# A helical minibinder on a TIM-barrel protein

The surface covered here is almost entirely helical. Small alanine side chains form a shallow greasy strip, and charged side chains surround it: arginines and a glutamate on one side, further glutamates on the other. The target is a xylose isomerase-like TIM barrel domain-containing protein, and the sequence shown may be one domain of it. The binder is an 84-residue minibinder that lays one long helix along the strip, with parts of two other helices reaching the edges.

Every structure here is a computer model and every outcome is a model's score for the interface, so nothing below has been measured at the bench.

Target sequence: MTPLHIYLCNEVVRDLDFPAQCRLARETGYDGLEIAPFTLADDPTRLTPAQAREFRSIAEGEGVAIKGLHWLLAAPAGLSITAADERTSRLTREAGRRLIGLCAELGGSYLVHGSPQQRTLPPGKEAEARARGIAYFAAMAGEAQAAGLAYVIEPLSRLDTAFVTTVDEALAIIAEIGSPALKTMVDCYAAAANGEDVPGLLDRHLASSEIFHVHFNDDDKRGPGEGGIDFAAVLVALQRHGYAGAAAVEPFVYLPDGPACAARAIGYLRGIEAGLRNASDPIAEPSG

Starting binder sequence: MVETTSEYLRRYKEELPALTSAEALEEFLRRFLDENEDRLDSFSREERDDFYEILFLMKAKLREKGGSDAALRFLDEFTREFFR

Structure prediction before any mutation:
């Protein structure tokens, strides 16, 4: 099995300056970073191409890639893909387009659209709000396609949002729009919080090549291996289907701190990979 | 005075809330597509955004009001062709 390409969601180590984040990722065994845009600037939609290329140059100089963005639209404040207000809707689309441009200038390949606070469904207006959110994804799909990037709809827990809480819901939106740039993924915490069997969910959707990305976090919001999700079974499902996509570590609770959490997470995942390689070795099987 | 494509699309967005029957929505849809067919390839970014919003709002409203399966399938196919 080829090792997974595993990225660190950089907000986990936001207390380090950016070169130190890159060094930590490389030295602990990540392939690079997945960037929360608000860690780069207070208003990341205003980062210039030159500023973006500077971040990219720093990462390249430290031997890691900036693979994509996540945690979109958290800054500036007041954005919503489901807002009925025309001004908010236009500002949100402009922000999304600027983030697609930022991703391209950073050398990234994808944007993960989580952002539960920016995709709420108002009571009594749910169908219209969903339609506006789907129209937003259609607009971003066109922009991402033109830029050669993937736009990844992230299903989230029902505790966080009512709009897109399962892989099947995301796939229905993707099919409705019909753009090759739209993809979906599994966030392990979100799936577990919704009561899903995470390895089984992956096994089912990977069989049809429906998963573009995976976020590794545990059912207690900590790093993979700190809770109850069977990540050995998760990695077996990925291996069984020849998953060649990206994956990123995204804990929400960092104990004792971000760097320790990041280091423990990658060590745990690489340890499972090593165990799986040894188990598939013919010498490791019982012989007669 | 010639109405720009942008003014035209905004007018459609403003009219849509007042349509209350499946039949009115299906006729609105047909007229909307017929009137914009020759402009599809030349839409600005904002015209494209408005067009998407009108399409998805119409589809949601047709489902709510019991629009025909044929109308909904047509919208689905048109949307996919528009992205090609």
């Amino acid at each position: 099995m080829t090792p997974l390409h595993i990225y660190l969601c950089n907000e986990v180590v936001r207390d380090l300056d950016f070169p130190a984040q890159c060094r930590l990722a490389r030295e602990t065994g990540y392939d690079g970073l997945e960037i929360a845009p608000f860690t780069l600037a207070d208003d990341p939609t205003r980062l210039t191409p030159a500023q973006a290329r500077e971040f990219r140059s720093i990462a390249e100089g430290e031997g890691v890639a900036i693979k994509g963005l996540h945690w979109l639209l958290a800054a500036p404040a007041g954005l919503s893909i489901t807002a009925a207000d025309e001004r908010t809707s236009r500002l949100t689309r402009e922000a999304g387009r600027r983030l697609i441009g930022l991703c391209a200038e950073l050398g990234g390949s994808y944007l993960v659209h989580g952002s539960p606070q920016q995709r709420t469904l108002p009571p009594g207006k749910e169908a219209e709000a969903r339609a506006r959110g789907i129209a937003y994804f259609a607009a971003m799909a066109g922009e991402a396609q033109a830029a050669g990037l993937a736009y990844v709809i992230e299903p989230l827990s029902r505790l966080d949002t009512a709009f897109v809480t399962t892989v099947d819901e995301a796939l229905a939106i993707i099919a409705e729009i019909g753009s090759p740039a739209l993809k979906t993924m599994v966030d392990c915490y979100a799936a577990a919080a919704n009561g899903e069997d995470v390895p089984g969910l992956l096994d089912r959707h990977l069989a049809s090549s429906e998963i573009f990305h995976v976020h590794f976090n545990d059912d207690d919001k900590r790093g993979p291996g700190e809770g109850g999700i069977d990540f050995a079974a998760v990695l077996v499902a990925l291996q069984r289907h020849g998953y060649a996509g990206a994956a990123a570590v995204e804990p929400f609770v960092y104990l004792p701190d971000g760097p320790a959490c990041a280091a423990r997470a990658i060590g745990y995942l690489r340890g499972i990979e090593a165990g799986l390689r040894n188990a598939s070795d013919p010498i490791a099987e019982p012989s007669g | 005075m010639v109405e720009t494509t942008s003014e035209y699309l905004r007018r459609y967005k403003e009219e849509l809330p007042a349509l209350t029957s499946a039949e009115a929505l299906e006729e609105f849809l047909r007229r909307f597509l017929d009137e914009n067919e020759d402009r599809l390839d030349s839409f600005s970014r904002e015209e494209r955004d408005d067009f998407y919003e009108i399409l998805f709002l119409m589809k949601a409203k047709l489902r709510e009001k019991g629009g025909s399966d044929a109308a909904l399938r047509f919208l689905d196919e048109f949307t996919r062709e528009f992205f090609r």

On the target, Ala131, Ala135, Ala138 and Ala139 belong to the greasy strip. Arg90, Arg93 and Arg97 lie to one side with Glu86, while Glu143 and Glu176 add negative charge elsewhere. The binder's third helix supplies most of the contacts, with Phe56 reaching Ala131, Ile134, Ala135, Ala138, Glu176 and Ile177. Each candidate below is compared with the running best at that point, which at first is the starting design.

## A60I

The first swap is on the binder's third helix, where Ala60 makes only slight contact with the target's Ala127 and Ala131. Isoleucine is also nonpolar but considerably bulkier.

The calculation disfavors this candidate, and Ala60 stays. The isoleucine does make more contact, touching Ala127, Arg130 and Ala131, yet contacts from Thr79 and Phe83 on the binder's fourth helix drop away. A likely reason is size: the bulkier side chain may not fit this close-set spot without disturbing its surroundings.

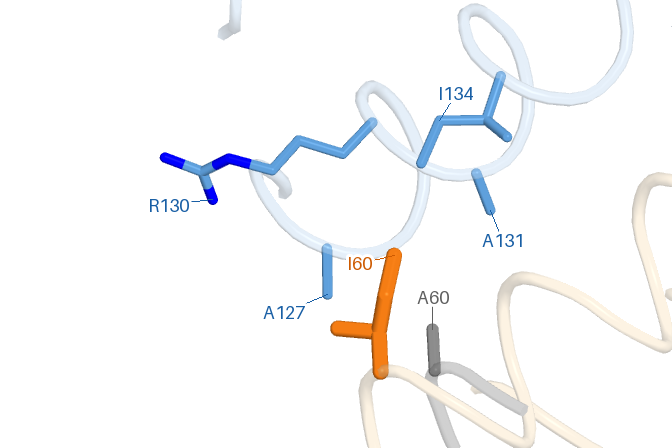
Close-up of A60I, with the old side chain in gray, the new one in orange and target residues Ala127, Arg130, Ala131 and Ile134 in blue. Each close-up shows one of several predicted models, with close polar atoms joined by dashes; a bond that most other predictions lack is treated as absent in the text.

## R63K

Arg63, further along the same helix, forms a salt bridge with the target's Glu176. The swap to lysine keeps the positive charge on a different side chain.

Predicted affinity is essentially unchanged, and the running best stays as it is. Lysine shows no lasting contact with the target in the model, so the bridge from this position is gone. Binder residue Lys59 also pairs with Glu176 in the starting design, which may be why the loss costs so little.

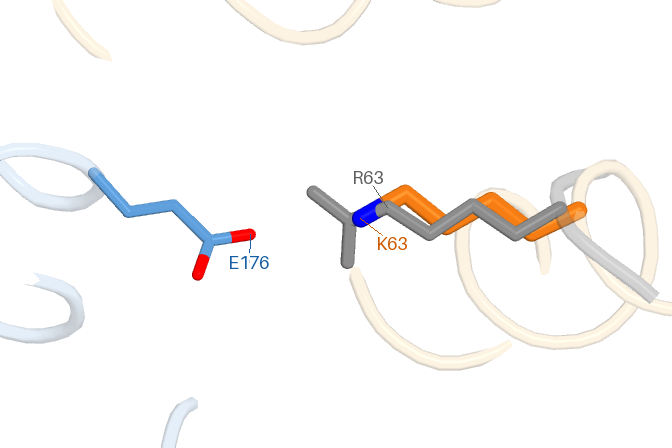
Close-up of R63K beside target residue Glu176.

## L57Y

Leu57 sits mid-helix against the target's Glu128, Ala131 and Arg132. Tyrosine replaces this compact aliphatic side chain with a larger aromatic one that carries a hydroxyl.

This candidate is predicted to weaken binding by a large margin, so Leu57 is kept. The model cannot place the tyrosine side chain reliably, which means its new contacts can't be read. The extra bulk is a plausible culprit, but that remains an inference.

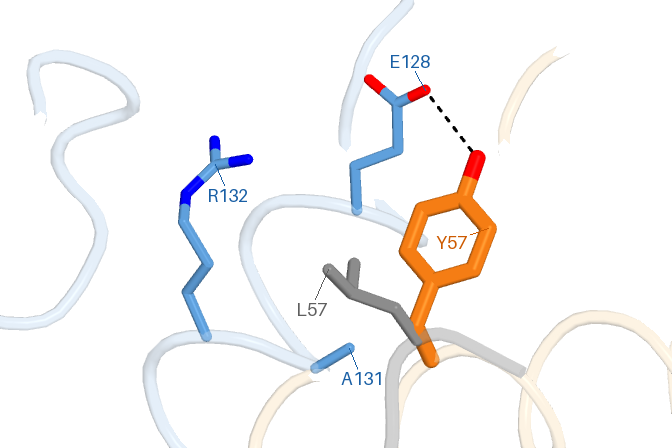
Close-up of L57Y with target residues Glu128, Ala131 and Arg132.

## D76N

Asp76, on the binder's fourth helix, lies near the target's Glu176, negative beside negative. Asparagine is nearly the same size but has no charge.

The calculation sees no real difference, and aspartate remains. Asparagine makes slight contact with Glu176. Removing a like-charge pair might be expected to help, so the flat result suggests that this repulsion is weak in the model.

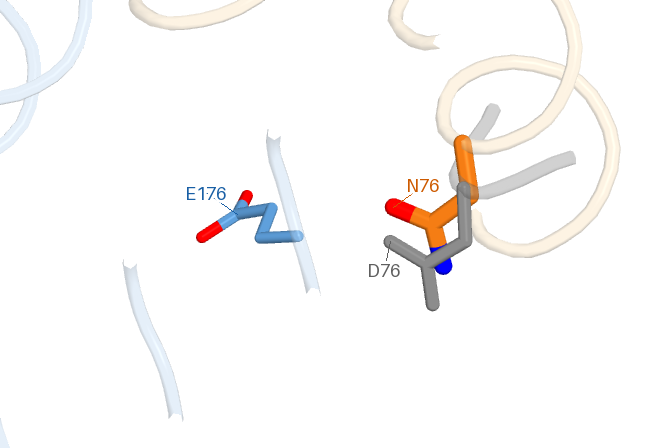
Close-up of D76N beside target residue Glu176.

## R45N

Arg45 is near the start of the third helix. It lies against the target's Arg97, a like charge, and also forms a salt bridge with Glu143. Asparagine is shorter and neutral.

Predicted binding holds level, and the arginine stays in the running best. Asparagine still rests against Arg97 but no longer pairs with Glu143. One reading is that losing the salt bridge and losing the like-charge clash roughly cancel.

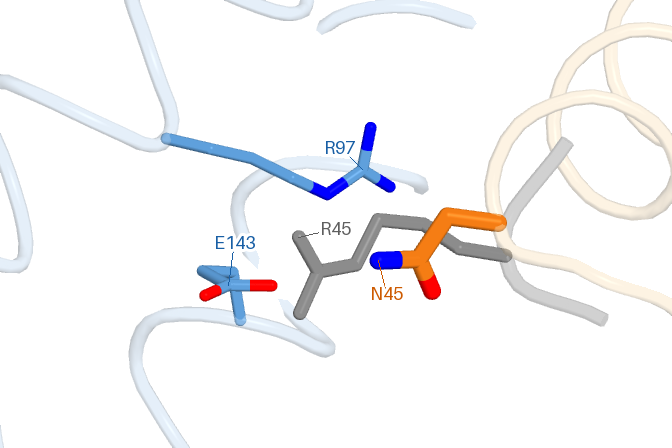
Close-up of R45N with target residues Arg97 and Glu143.

## Y52L

Tyr52 faces the alanine strip from the third helix, touching the target's Ala138 and Ala139. Leucine gives up the ring and the hydroxyl for a smaller, wholly aliphatic side chain.

The calculation favors this swap, and Leu52 is carried forward into the running best. The leucine touches the same two alanines, so the list of contacts doesn't explain the predicted gain. A modest inference is that a compact, fully nonpolar side chain suits this alanine surface better than one bearing a polar hydroxyl.

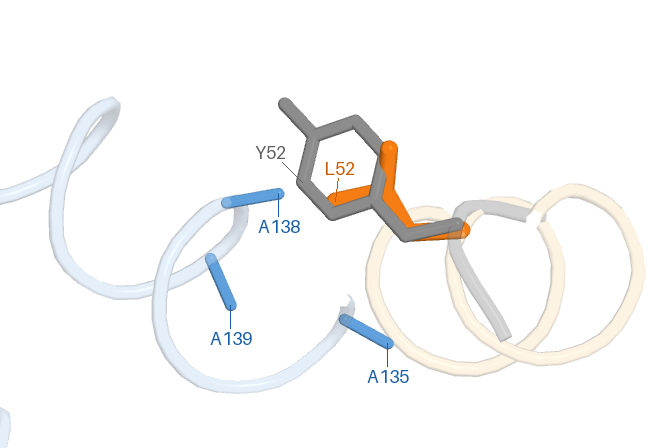
Close-up of Y52L with target residues Ala135, Ala138 and Ala139.

## K13L

Lys13, on the binder's first helix, forms a salt bridge with the target's Glu86. Leucine removes the charge and offers only a greasy side chain.

Predicted affinity barely moves, and Lys13 is retained. The leucine finds no lasting contact of its own. Meanwhile the binder's Arg10, on the same helix, now touches Glu86 and forms a salt bridge with it. That substitution of one positive partner for another probably accounts for the level result.

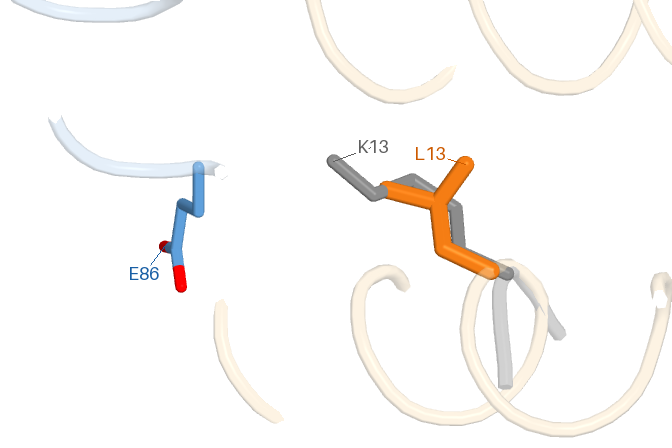
Close-up of K13L beside target residue Glu86.

## R45Y

Position 45 comes up again, now with Leu52 in the background. Arg45 still lies against the target's Arg97 and pairs with Glu143. Tyrosine is neutral like asparagine, but large and aromatic.

This time there is a predicted loss, and arginine stays. Tyrosine keeps the contact with Arg97 and loses the pairing with Glu143, just as asparagine does, while the binder's Leu52 lets go of Ala139. Since asparagine is tolerated without the salt bridge, the bulk of the ring is a likelier problem than the missing charge, although the two swaps are tested in slightly different backgrounds.

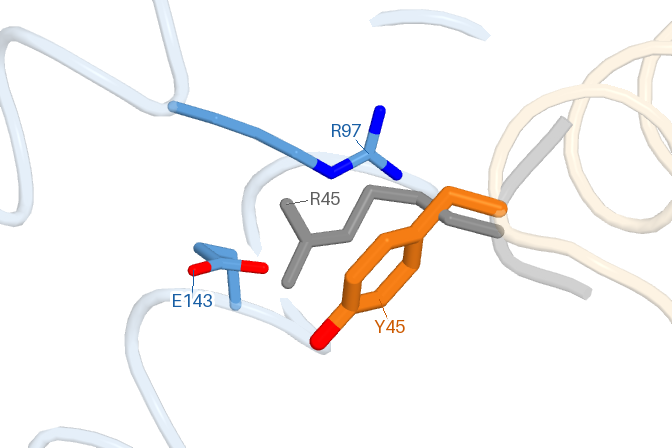
Close-up of R45Y with target residues Arg97 and Glu143.

## E53T

Glu53 is in the third helix, next to Leu52. It forms a salt bridge with the target's Arg132 but also sits near Glu86, which shares its negative charge. Threonine is smaller and uncharged.

The swap is predicted to strengthen binding, and Thr53 joins Leu52 in the running best. Threonine makes only slight contact with Arg93 and Ala135, and the bridge to Arg132 disappears. Relief from the like charge of Glu86 is a reasonable explanation, and it would have to outweigh the lost pairing.

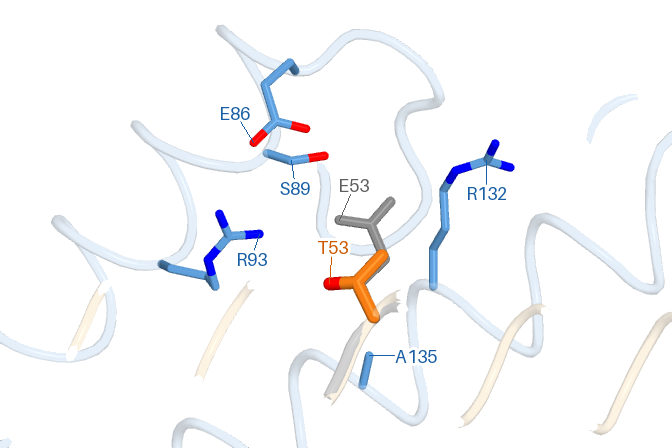
Close-up of E53T with target residues Glu86, Ser89, Arg93, Arg132 and Ala135.

## D49E

Asp49, one helical turn before Thr53, rests against the target's Arg93 and forms salt bridges with both Arg93 and Arg97. Glutamate has the same charge on a longer side chain.

The calculation disfavors the change, and aspartate holds its place. Glutamate keeps Arg93 and adds contact with Ala139, but it loses the bridge to Arg97 and comes close to Glu143, a like charge. The extra length seems to trade a favorable pairing for an unfavorable neighbor.

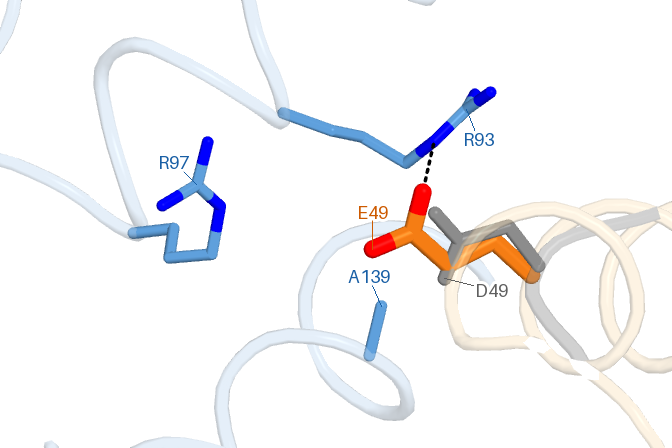
Close-up of D49E with target residues Arg93, Arg97 and Ala139.

## D76T

Asp76 on the fourth helix is still near the target's Glu176, negative facing negative. Threonine is another neutral replacement, with a differently shaped side chain from asparagine.

The outcome is again a tie, and aspartate remains. Threonine makes slight contact with Glu176, much as asparagine does. Two neutral side chains giving the same flat prediction suggest that charge at this edge position matters little to the model.

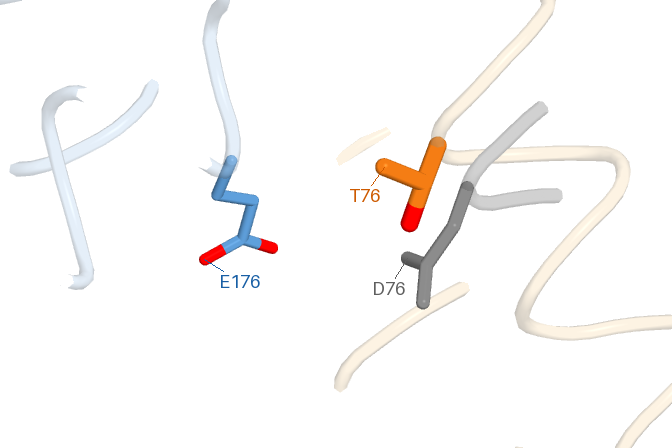
Close-up of D76T beside target residue Glu176.

## D49A

Asp49 is swapped once more, from the same pair of salt bridges with the target's Arg93 and Arg97. Alanine removes the charge along with most of the side chain.

Predicted affinity decreases, and Asp49 is kept. Alanine still touches Arg93 but can form neither bridge. The binder's Glu46 shifts its pairing from Arg90 to Arg93 and Arg97, a rearrangement that evidently does not make up the difference in the calculation. The loss is consistent with a useful role for the negative charge at position 49.

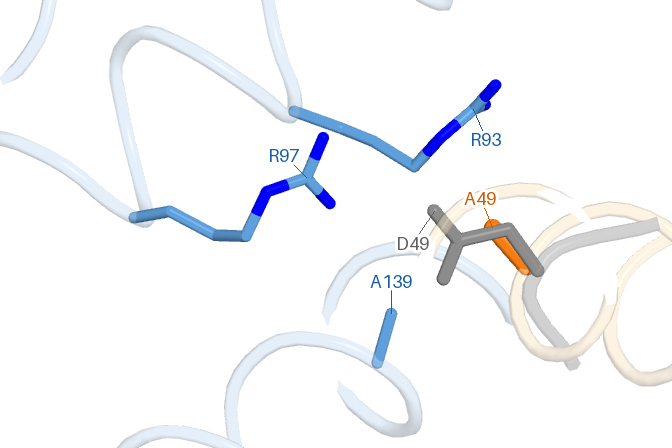
Close-up of D49A with target residues Arg93, Arg97 and Ala139.

## K61N

Lys61 is on the third helix but has no lasting contact with the target. Asparagine is shorter and gives up the positive charge.

The candidate is predicted to bind less well, so lysine stays. Asparagine gains a slight contact with Glu128, which makes the result harder to account for. The contacts do not explain it.

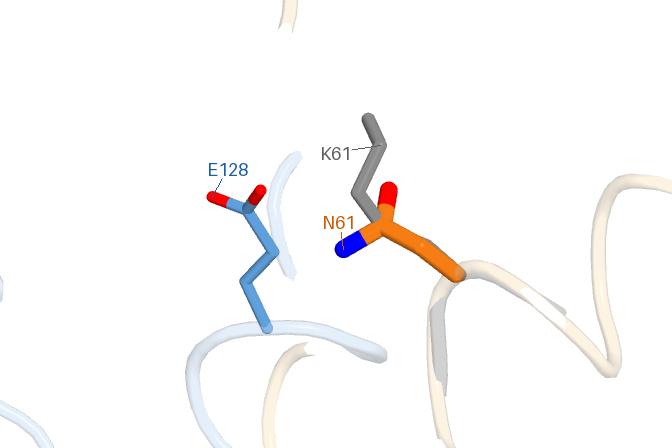
Close-up of K61N beside target residue Glu128.

## L57M

Leu57 returns, with its contacts to the target's Glu128, Ala131 and Arg132 intact. Methionine is also nonpolar, but its side chain is longer and unbranched.

A predicted loss follows, and leucine is retained. Methionine keeps just a slight contact with Ala131. Being greasy is apparently not enough here; the shape of leucine seems to fill the site better.

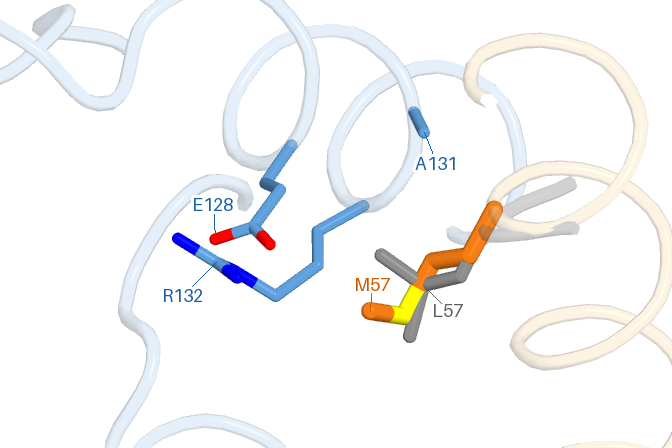
Close-up of L57M with target residues Glu128, Ala131 and Arg132.

## L57K

The next swap at this position puts a long, positively charged lysine in place of Leu57, which still touches Glu128, Ala131 and Arg132 on the target.

The calculation disfavors it strongly, and Leu57 remains. Lysine lies against Arg132, positive beside positive, and contact with Ala131 is lost both here and from the binder's Phe56. Like-charge repulsion is the simplest explanation, despite small contacts gained by Thr79 and Arg80 on the fourth helix.

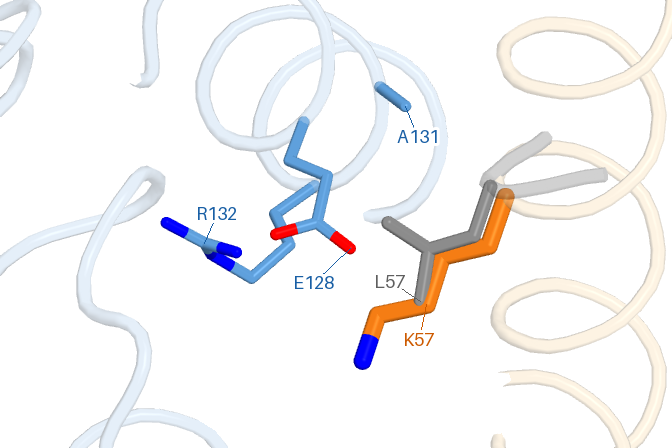
Close-up of L57K with target residues Glu128, Ala131 and Arg132.

## L57H

Histidine is the last replacement for Leu57, bringing a polar aromatic ring to the site beside Glu128, Ala131 and Arg132.

It too is predicted to weaken binding severely, and the running best keeps its leucine. Histidine touches Ala131 but not Glu128 or Arg132, and Phe56 again loses Ala131. A polar ring is probably a poor stand-in for a compact greasy side chain here.

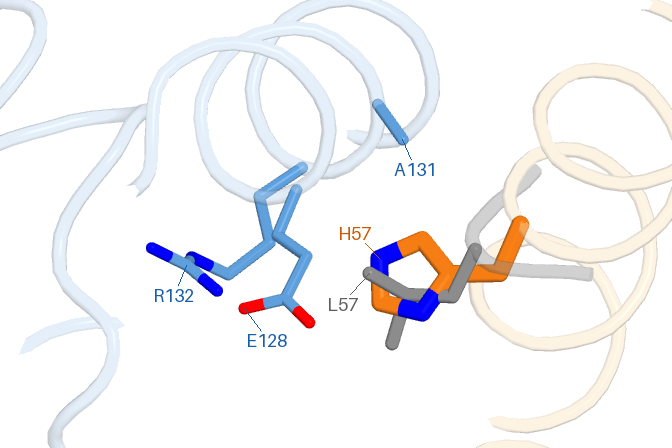
Close-up of L57H with target residues Glu128, Ala131 and Arg132.

## The overall best

The best design is the starting binder with two swaps, Y52L and E53T. It is predicted to bind better than the start, and its modelled interface is confident.

Final binder sequence: MVETTSEYLRRYKEELPALTSAEALEEFLRRFLDENEDRLDSFSREERDDFLTILFLMKAKLREKGGSDAALRFLDEFTREFFR

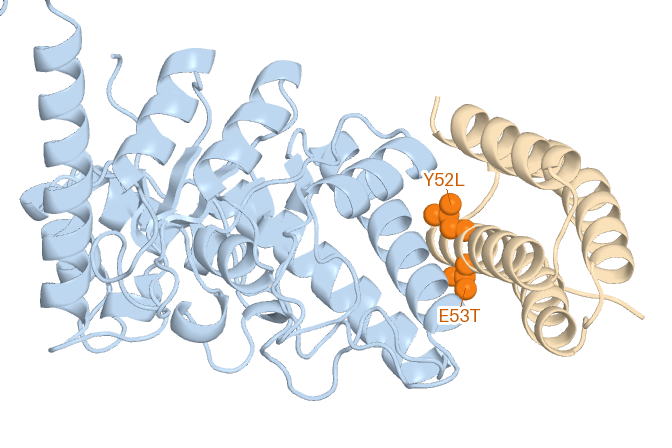
The whole final complex, with the target in pale blue, the binder in pale orange and the side chains that differ from the start as orange spheres.

## What this target wants from a binder

The predictions favor a third helix with a compact, greasy face against the alanine strip. Position 57 is the clearest case: leucine outscores tyrosine, methionine, lysine and histidine, so both nonpolar character and shape appear to count. At position 52, leucine is favored over tyrosine. Phe56 has the broadest greasy contact in the final model, but it is never varied, so its importance is only suggested. Position 60 favors alanine over the bulkier isoleucine.

Beside the strip, the target's arginines call for well-placed negative charge. Aspartate at position 49 reaches both Arg93 and Arg97 and is favored over glutamate and alanine. Negative charge is not welcome everywhere, though: near Glu86, threonine at position 53 is favored over glutamate, even at the cost of a salt bridge.

Other positions are more forgiving. Single changes at 13, 63 and 76 leave the prediction about level, as does asparagine at 45, where tyrosine is disfavored. A salt bridge in a model is therefore not proof that a residue is essential. Lysine at 61 is favored over asparagine for reasons the contacts do not reveal.

For a new binder to this surface, the predictions favor leucine-like side chains over the alanines and a short acid facing Arg93 and Arg97. They advise against added bulk at positions 45 and 60, positive charge beside Arg132, and negative charge close to Glu86 at position 53.